The target is a catalase from a Clostridiales bacterium, or possibly one domain of it, and the binder is a nanobody.

Target sequence: MNILKKIAKHTMLVTEHRWYVFKLSIKAGIPFRGLIHDLSKFSPIEFVESVKYYNGKRSPINVCIEEKGYSLAWLHHKGINKHHLEYWENCANGTREGAFLPYKYMVEMICDKIAAGMAYNKNSWTTSQPLDYWLNIEKIKPTVVHPAANMYIETVFQNLAEHGIKATINPKYLKQTYNNIAKEFNLTK

Starting nanobody, numbered sequentially along its chain: QVQLVESGGGLVQAGGSLRLSCAASGSTFDLRYFGWYRQAPGKQRDFLAVIHKTGDPFYADSVKGRFTISRDNAKNTAYLQMNSLKVEDTAVYYCAARKSIPLTPSYWGQGTQVTVSS

Modelled complex:
Amino acid sequence: MNILKKIAKHTMLVTEHRWYVFKLSIKAGIPFRGLIHDLSKFSPIEFVESVKYYNGKRSPINVCIEEKGYSLAWLHHKGINKHHLEYWENCANGTREGAFLPYKYMVEMICDKIAAGMAYNKNSWTTSQPLDYWLNIEKIKPTVVHPAANMYIETVFQNLAEHGIKATINPKYLKQTYNNIAKEFNLTK
Amino acid sequence: QVQLVESGGGLVQAGGSLRLSCAASGSTFDLRYFGWYRQAPGKQRDFLAVIHKTGDPFYADSVKGRFTISRDNAKNTAYLQMNSLKVEDTAVYYCAARKSIPLTPSYWGQGTQVTVSS
């Protein structure tokens, strides 16, 4: 595939993903977060690498890691995007700990995970896909997750599977669920 | 049906250590969370620590750095290692477990007394 086709295909994939996030973010009551979601993917550090390693089958970041042992695109992306659990990973005294994300970034993460599934699965996407995917990657343990954040993800994705987008991706449900979990673990002041 | 049995409580001098255990029996295949709580006389039950099936923990500020929660998924058992104990840690300590959210209630043990003497 020539470089111009790689640029076009990668840009279309990123734009499609951002469009799904934006639509969900409006429903979730965080339209500004949705509007600016993943703009860093067009930065030179992230974009140039992702085009170089684009193959149409797998994430360019993963291809880069397999070839070089690391990805500057990923290091940059996770370092500035607060909707990623990896941003909230804290290392101290030889331990790794997850933090409980502030509400707006938690909800952006929810929208991001749903949107990624929609873009990847297209017509085969179901309301069960986000929960099924989340539970499947648990055995790999790709990052440290604060138990309250994990409870939020599991609860929201289970409600999505059982009751659909309208009943789940709305400000009332998302805020009430966040506040209830935070209260249970003394995360409210 | 899940039954939780705490053990390891007792009397200890301030500055000492205790290790609590919480053994789960019954339909335990999908216990996703274990938590530890405590209740001193006349007070509300306080959250101390929780651990997810993946081993990820979280601690209340009052015990962070002194207490360590862990779990053995093969034995369906959770542990609370309590170090640098203070008189104000005196309470009945309860284990709780959950299968999934929101469809399951928390299961509770009957509690184990921890008494810290000065």
């Amino acid at each position: 595939m020539n470089i111009l086709k790689k640029i076009a295909k990668h840009t279309m994939l990123v734009t499609e993903h951002r469009w799904y996030v934006f639509k969900l973010s409006i429903k979730a009551g965080i339209p500004f977060r949705g509007l600016i979601h993943d703009l860093s993917k067009f930065s030179p550090i992230e974009f140039v690498e992702s085009v170089k390693y684009y193959n149409g089958k797998r994430s360019p970041i993963n291809v880069c890691i397999e070839e070089k042992g690391y990805s500057l695109a990923w290091l940059h992306h996770k370092g500035i995007n607060k909707h990623h659990l990896e941003y909230w990973e804290n290392c101290a005294n030889g331990t790794r700990e997850g933090a409980f994300l502030p509400y707006k970034y938690m909800v952006e993460m929810i929208c991001d995970k749903i949107a990624a599934g929609m873009a990847y699965n297209k017509n085969s996407w179901t309301t069960s896909q986000p929960l099924d995917y989340w539970l499947n990657i648990e055995k790999i343990k790709p990052t440290v997750v604060h138990p309250a954040a994990n409870m939020y993800i599991e609860t929201v994705f289970q409600n999505l599977a059982e009751h659909g987008i309208k009943a789940t991706i709305n400000p009332k449900y998302l805020k009430q669920t966040y506040n209830n979990i935070a209260k249970e673990f003394n995360l409210t002041k | 049906q899940v039954q939780l049995v705490e053990s390891g409580g007792g009397l200890v001098q301030a500055g000492g250590s205790l290790r609590l255990s919480c053994a789960a029996s019954g339909s335990t295949f999908d216990l996703r969370y274990f938590g530890w709580y405590r209740q001193a006389p006349g007070k509300q039950r306080d959250f101390l620590a929780v651990i997810h099936k993946t081993g990820d923990p979280f601690y209340a500020d009052s015990v962070k750095g002194r207490f360590t929660i862990s779990r053995d998924n093969a034995k369906n058992t959770a542990y609370l290692q309590m170090n640098s104990l203070k008189v104000e840690d005196t309470a009945v300590y309860y284990c709780a477990a959950r299968k999934s959210i929101p469809l399951t209630p928390s299961y509770w043990g009957q509690g184990t007394q921890v008494t810290v003497s000065s």

The site lay on the target's helices around E138, P147 through E162, and E184 and F185, with the loop at V144 to H146 alongside. Every structure and binding effect described here is a computational prediction, not a measurement.

## Round 1: positions 56, 98 and 101

With D56->S, R98->Y and I101->G, predicted binding was preserved. In CDR2, serine kept the hydrogen bond to the target's V145 backbone but lost aspartate's salt bridge with K141 and its packing. In CDR3, Y98 traded a salt bridge for a hydrogen bond to the target's E184 and packed on M151, while G101's backbone bonded to T155. Gains and losses may have cancelled, and the starting design remained the current lead.

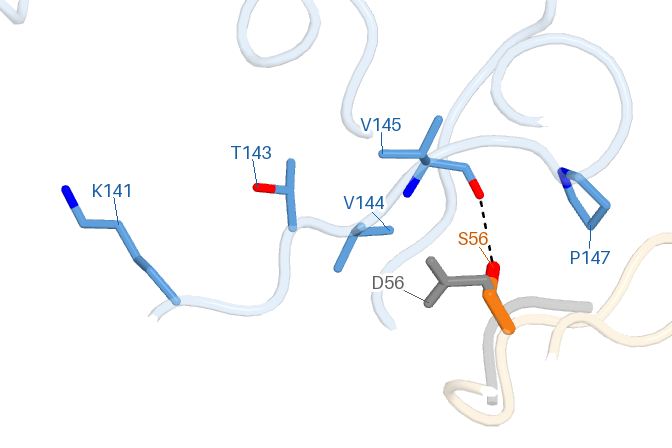
D56->S near the target's K141 and V145, with the old side chain gray, the new one orange and target residues blue. These views use one predicted model apiece and draw its polar contacts as dashes; the text follows the consensus of the predictions, so the two can differ.

## Round 2: positions 58 and 102

The modelled effect of F58->W and P102->K, judged against the current lead, was a reduction in binding. Tryptophan in CDR2 still met the target's H146, P147 and L187 but lost F185, perhaps because the larger ring sat differently. Lysine in CDR3 found no lasting partner, where proline had grazed the target's Q158. Neither change was kept.

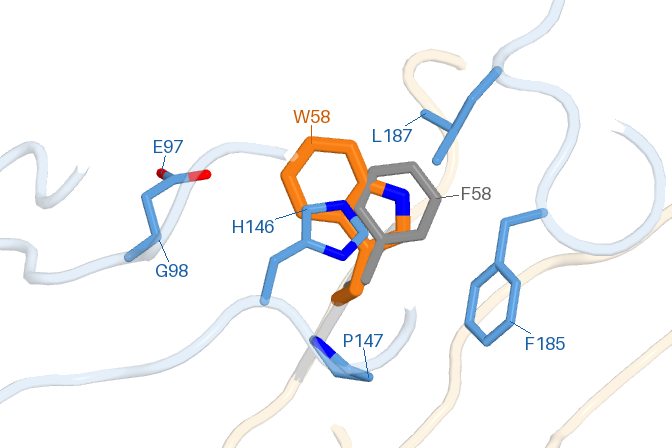
F58->W beside the target's H146, P147, F185 and L187.

## Round 3: positions 54 and 98

The pair T54->W and R98->N was predicted to be strongly unfavorable for binding and was dropped. No reliable complex emerged, so only the old contacts offer clues. T54 in CDR2 had rested against the target's E138, where tryptophan may be too bulky. Short, neutral asparagine could not reproduce R98's salt bridge with the target's E184.

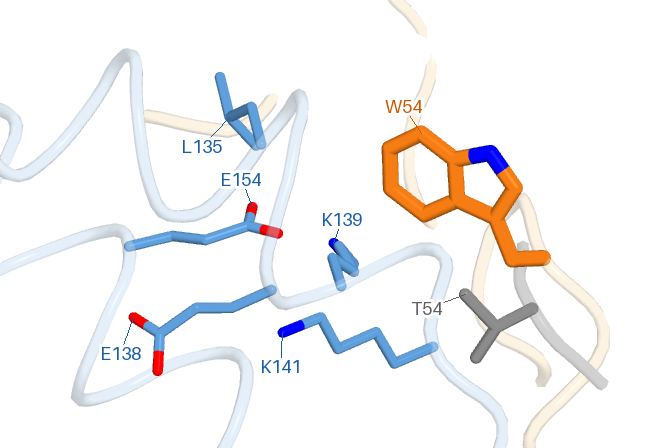
T54->W near the target's E138 and K141.

## Round 4: positions 57 and 102

The variant with P57->T and P102->S may well bind more tightly, according to the prediction, and it became the current lead. T57 in CDR2 brushed the target's P147 as proline had, and S102 grazed M151 instead of Q158. The binder's Y33 gained packing on the target's E154. These small shifts explain little, though removing prolines may have let the loops settle.

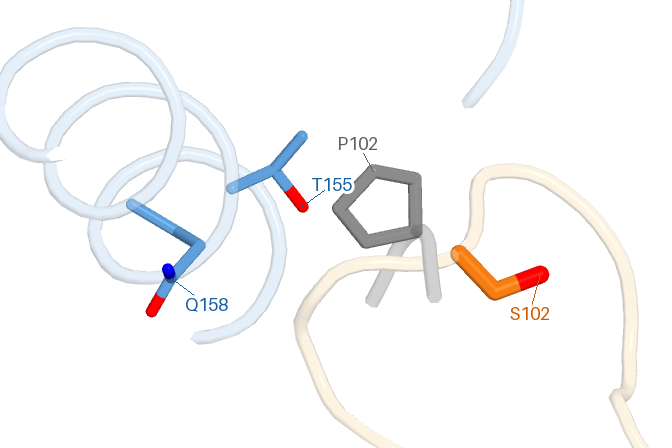
P102->S near the target's T155 and Q158.

## Round 5: positions 33, 56 and 57

After Y33->R, D56->N and T57->S, the modelled interface was plausibly far less stable, and the changes were discarded. The binder could not be placed with confidence. Y33 in CDR1 had covered the target's P147, M151 and E154, a partly nonpolar patch that may suit a ring better than arginine. Asparagine also removed the charge that had paired with the target's K141.

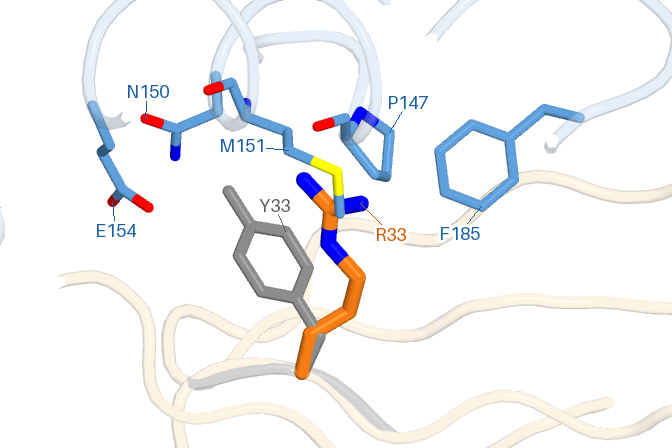
Y33->R laid onto the earlier pose, near the target's P147, M151 and E154.

## Round 6: positions 33, 56 and 100

With Y33->H, D56->S and S100->L, predicted binding was enhanced, and all were carried forward. Histidine gave up tyrosine's contacts with the target's E154 but packed on M151 and hydrogen-bonded to the P147 backbone. S56 kept the bond to the target's V145 without the K141 salt bridge. In CDR3, leucine packed on the target's L131 and E154, where serine had made only glancing contact. This added nonpolar burial may have helped offset the losses.

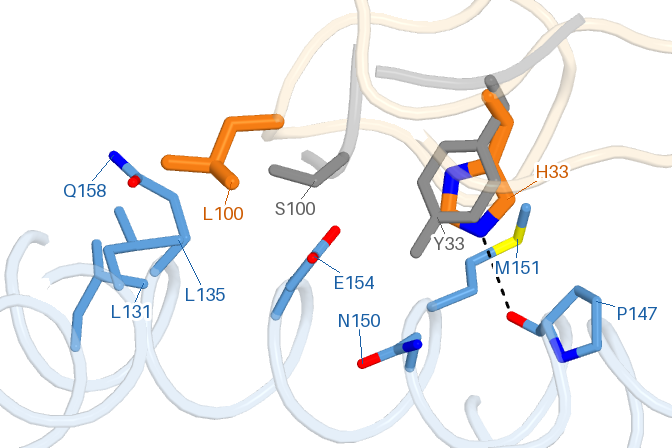
Y33->H and S100->L near the target's L131, P147, M151 and E154.

## Round 7: positions 32, 33 and 58

The computed effect of R32->V, H33->G and F58->N was a large reduction in binding, so the current lead stood. No dependable arrangement was found. Valine could not replace the salt bridges from R32 in CDR1 to the target's E138 and E154, glycine left no side chain to cover M151, and asparagine put a polar group where a ring had met F185 and L187.

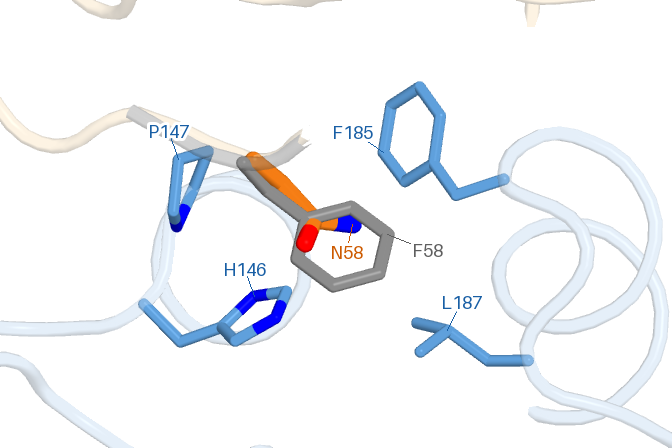
F58->N laid onto the earlier pose, beside the target's H146, P147, F185 and L187.

## Round 8: positions 32, 52 and 100

Together, R32->I, H52->P and L100->I were strongly unfavorable for predicted binding and were set aside. Again the binder's position was uncertain. Besides R32's charge, the variant lacked H52 in CDR2, which had hydrogen-bonded to the target's N150 and E154, something proline's side chain cannot do. These losses probably mattered more than exchanging leucine for its isomer.

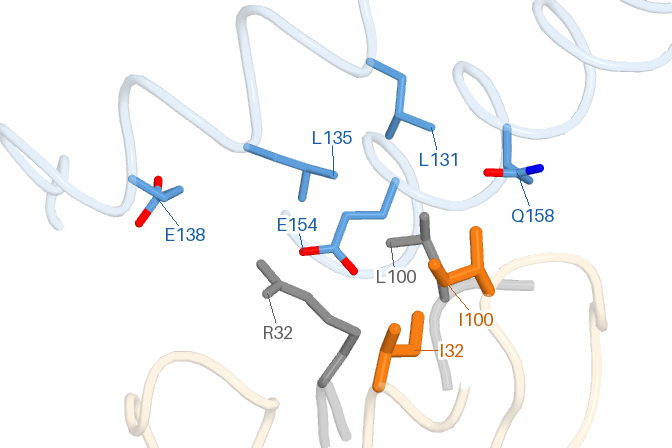
L100->I and R32->I near the target's L131, E138 and E154.

## Round 9: positions 56, 58 and 105

The variant with S56->F, F58->Y and P105->Q may well bind far less tightly in the prediction, and it was not kept. F56 packed along the target's T143, V144 and P147 but forfeited the V145 hydrogen bond, and the binder's H33 lost its bond to the P147 backbone. Y58 kept phenylalanine's partners, while Q105 in CDR3 lost proline's packing on the target's E184. The added bulk may have disturbed the backbone bonding.

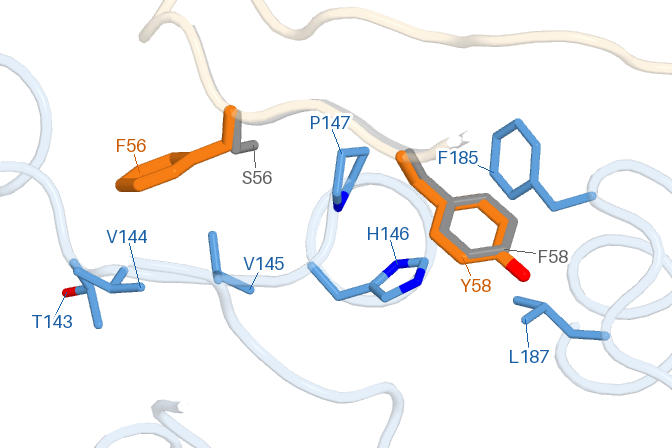
F58->Y and S56->F along the target's T143 to P147, F185 and L187.

## Round 10: positions 32, 54 and 100

After R32->Y, T54->I and L100->R, the computed interface was plausibly much less stable, leaving the current lead in place. No trustworthy complex was obtained. Tyrosine removed the positive charge facing the target's E138 and E154, isoleucine removed a hydroxyl beside E138, and arginine brought charge toward nonpolar L131. Any of these could have contributed.

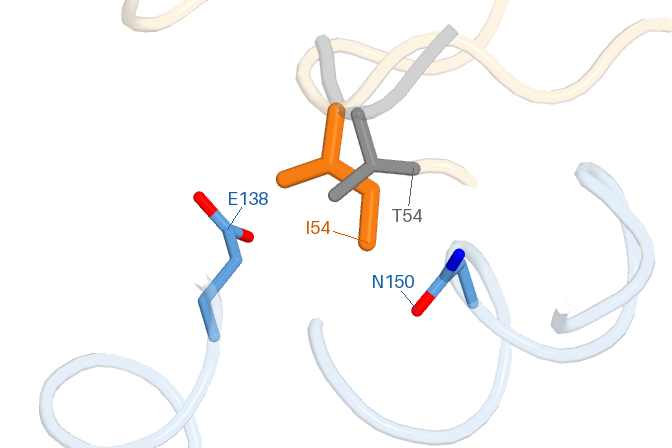
T54->I laid onto the earlier pose, near the target's E138 and N150.

## Round 11: positions 58, 101 and 106

With F58->A, I101->S and S106->K, predicted binding was enhanced, giving a new current lead. Alanine kept contact with the target's H146 and P147 but released F185 and L187, and S101 only skimmed Q158, which isoleucine had packed against. In CDR3, K106 formed a salt bridge with the target's E184 where serine had no partner, and the binder's H33 gained packing on P147. The new charge pair and a closer fit may have outweighed the lost surface.

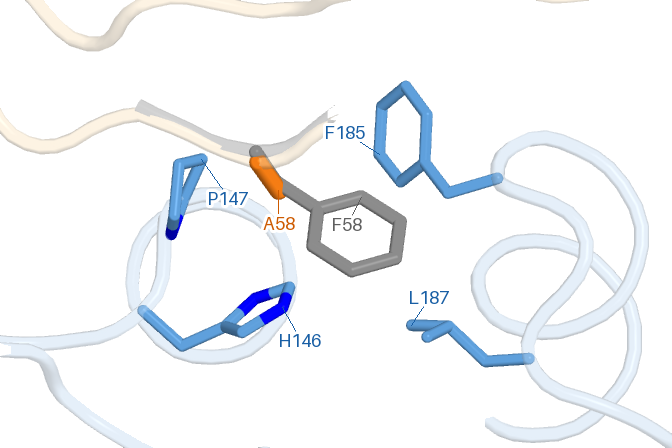
F58->A beside the target's H146, P147, F185 and L187.

## Round 12: positions 29 and 31

The modelled effect of F29->S and L31->I on binding was roughly neutral, and the current lead was retained. Neither CDR1 position had lasting contact with the target before or after, which probably explains the tolerance.

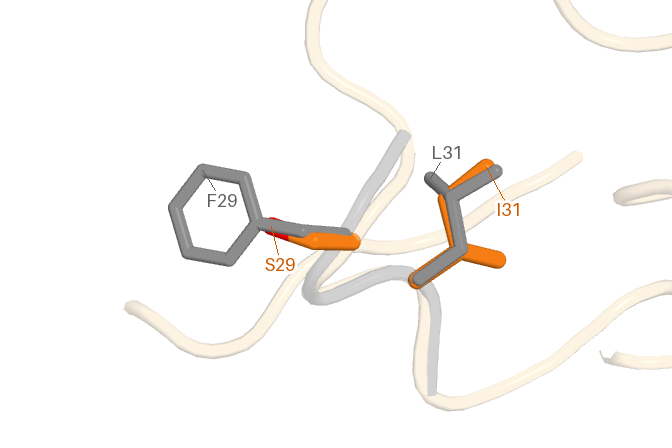
F29->S and L31->I, with no target residue close enough to draw.

## Round 13: positions 52, 53 and 102

The combination of H52->R, K53->H and S102->L was predicted to be strongly unfavorable for binding and was dropped. R52 gained a salt bridge with the target's E138 but lost the hydrogen bond to E154, while position 53 stayed marginal. L102 packed on the target's M151, T155 and I181, abandoning the contacts serine had by then made with Q158, N159 and E162. The binder's H33 also came off the target's P147, so the new contacts apparently displaced better ones.

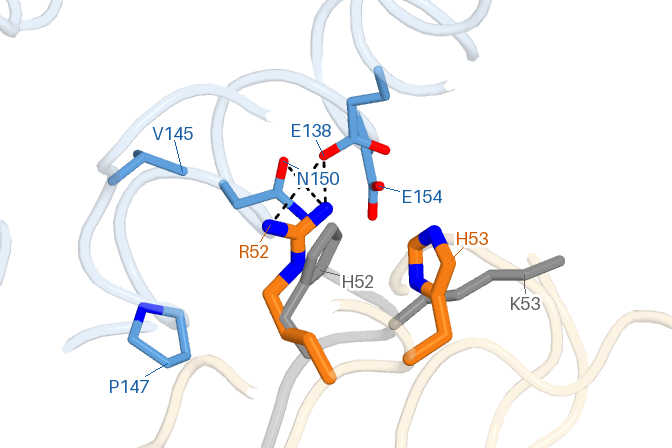
H52->R and K53->H near the target's E138, N150 and E154.

## Round 14: positions 30 and 98

The variant with D30->G and R98->Y may well bind far less tightly, by the prediction, and was discarded without a reliable pose. D30 in CDR1 had no lasting target contact, whereas R98 had packed on the target's M151 and paired with E184. Because R98->Y was tolerated in round 1, its cost may depend on the surrounding residues, or glycine may have loosened CDR1.

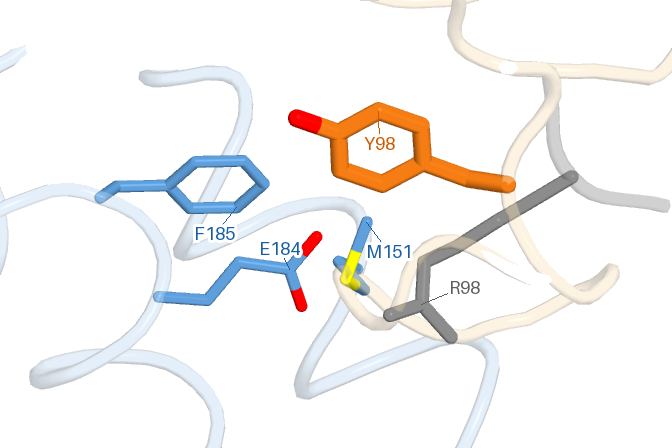
R98->Y laid onto the earlier pose, near the target's M151, E184 and F185.

## Round 15: positions 33, 56 and 100

After H33->V, S56->N and L100->R, the modelled interface was plausibly far less stable, and the changes were not kept. Valine still met the target's M151 but lost both packing and hydrogen bonding at P147. N56 added a bond to the target's T143 backbone, and R100 kept leucine's partners while bonding to T155 and Q158. However, the binder's H52 also left the target's P147, and framework Y37 lost its bond to E184, suggesting a poorer overall fit.

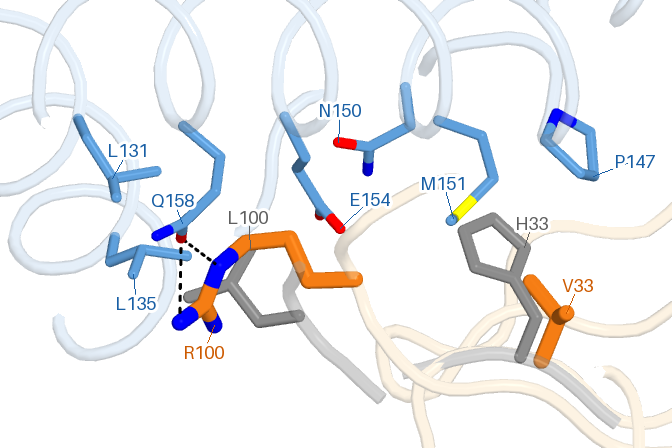
L100->R and H33->V near the target's L131, P147, M151 and Q158.

## What the predictions favor

The best design came from round 11 and was predicted to bind far better than the start. It carried Y33->H, P57->T, D56->S, F58->A, S100->L, I101->S, P102->S and S106->K.

Final sequence: QVQLVESGGGLVQAGGSLRLSCAASGSTFDLRHFGWYRQAPGKQRDFLAVIHKTGSTAYADSVKGRFTISRDNAKNTAYLQMNSLKVEDTAVYYCAARKLSSLTPKYWGQGTQVTVSS

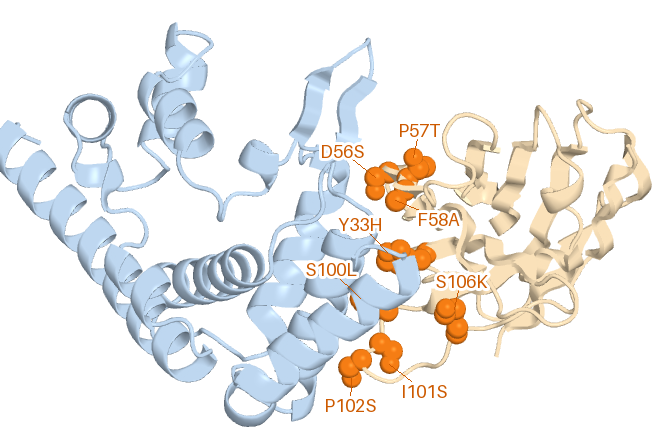
The final complex, with the target pale blue, the binder pale orange and side chains that differ from the start as orange spheres.

Since changes always came in groups, the preference at each position is an inference. The predictions favor positive side chains facing the target's acidic residues: the binder's R32 toward E138 and E154, and its R98 and K106 toward E184. They favor compact rings that can hydrogen-bond, with H33 at the target's P147 and M151, and H52 at N150 and E154.

Small polar residues suited binder positions 54, 56 and 102, which met the target's E138, V145 backbone and E162, respectively. Nonpolar packing came from the binder's L100 on the target's L131, and from F47 and V50 on F185, while alanine sufficed at binder position 58.

The predictions argue against removing R32's charge, replacing H52, losing the ring at binder position 33, or adding bulk at 54, 56 and 58. They also discourage gaining peripheral contacts at the expense of the fit around the target's P147.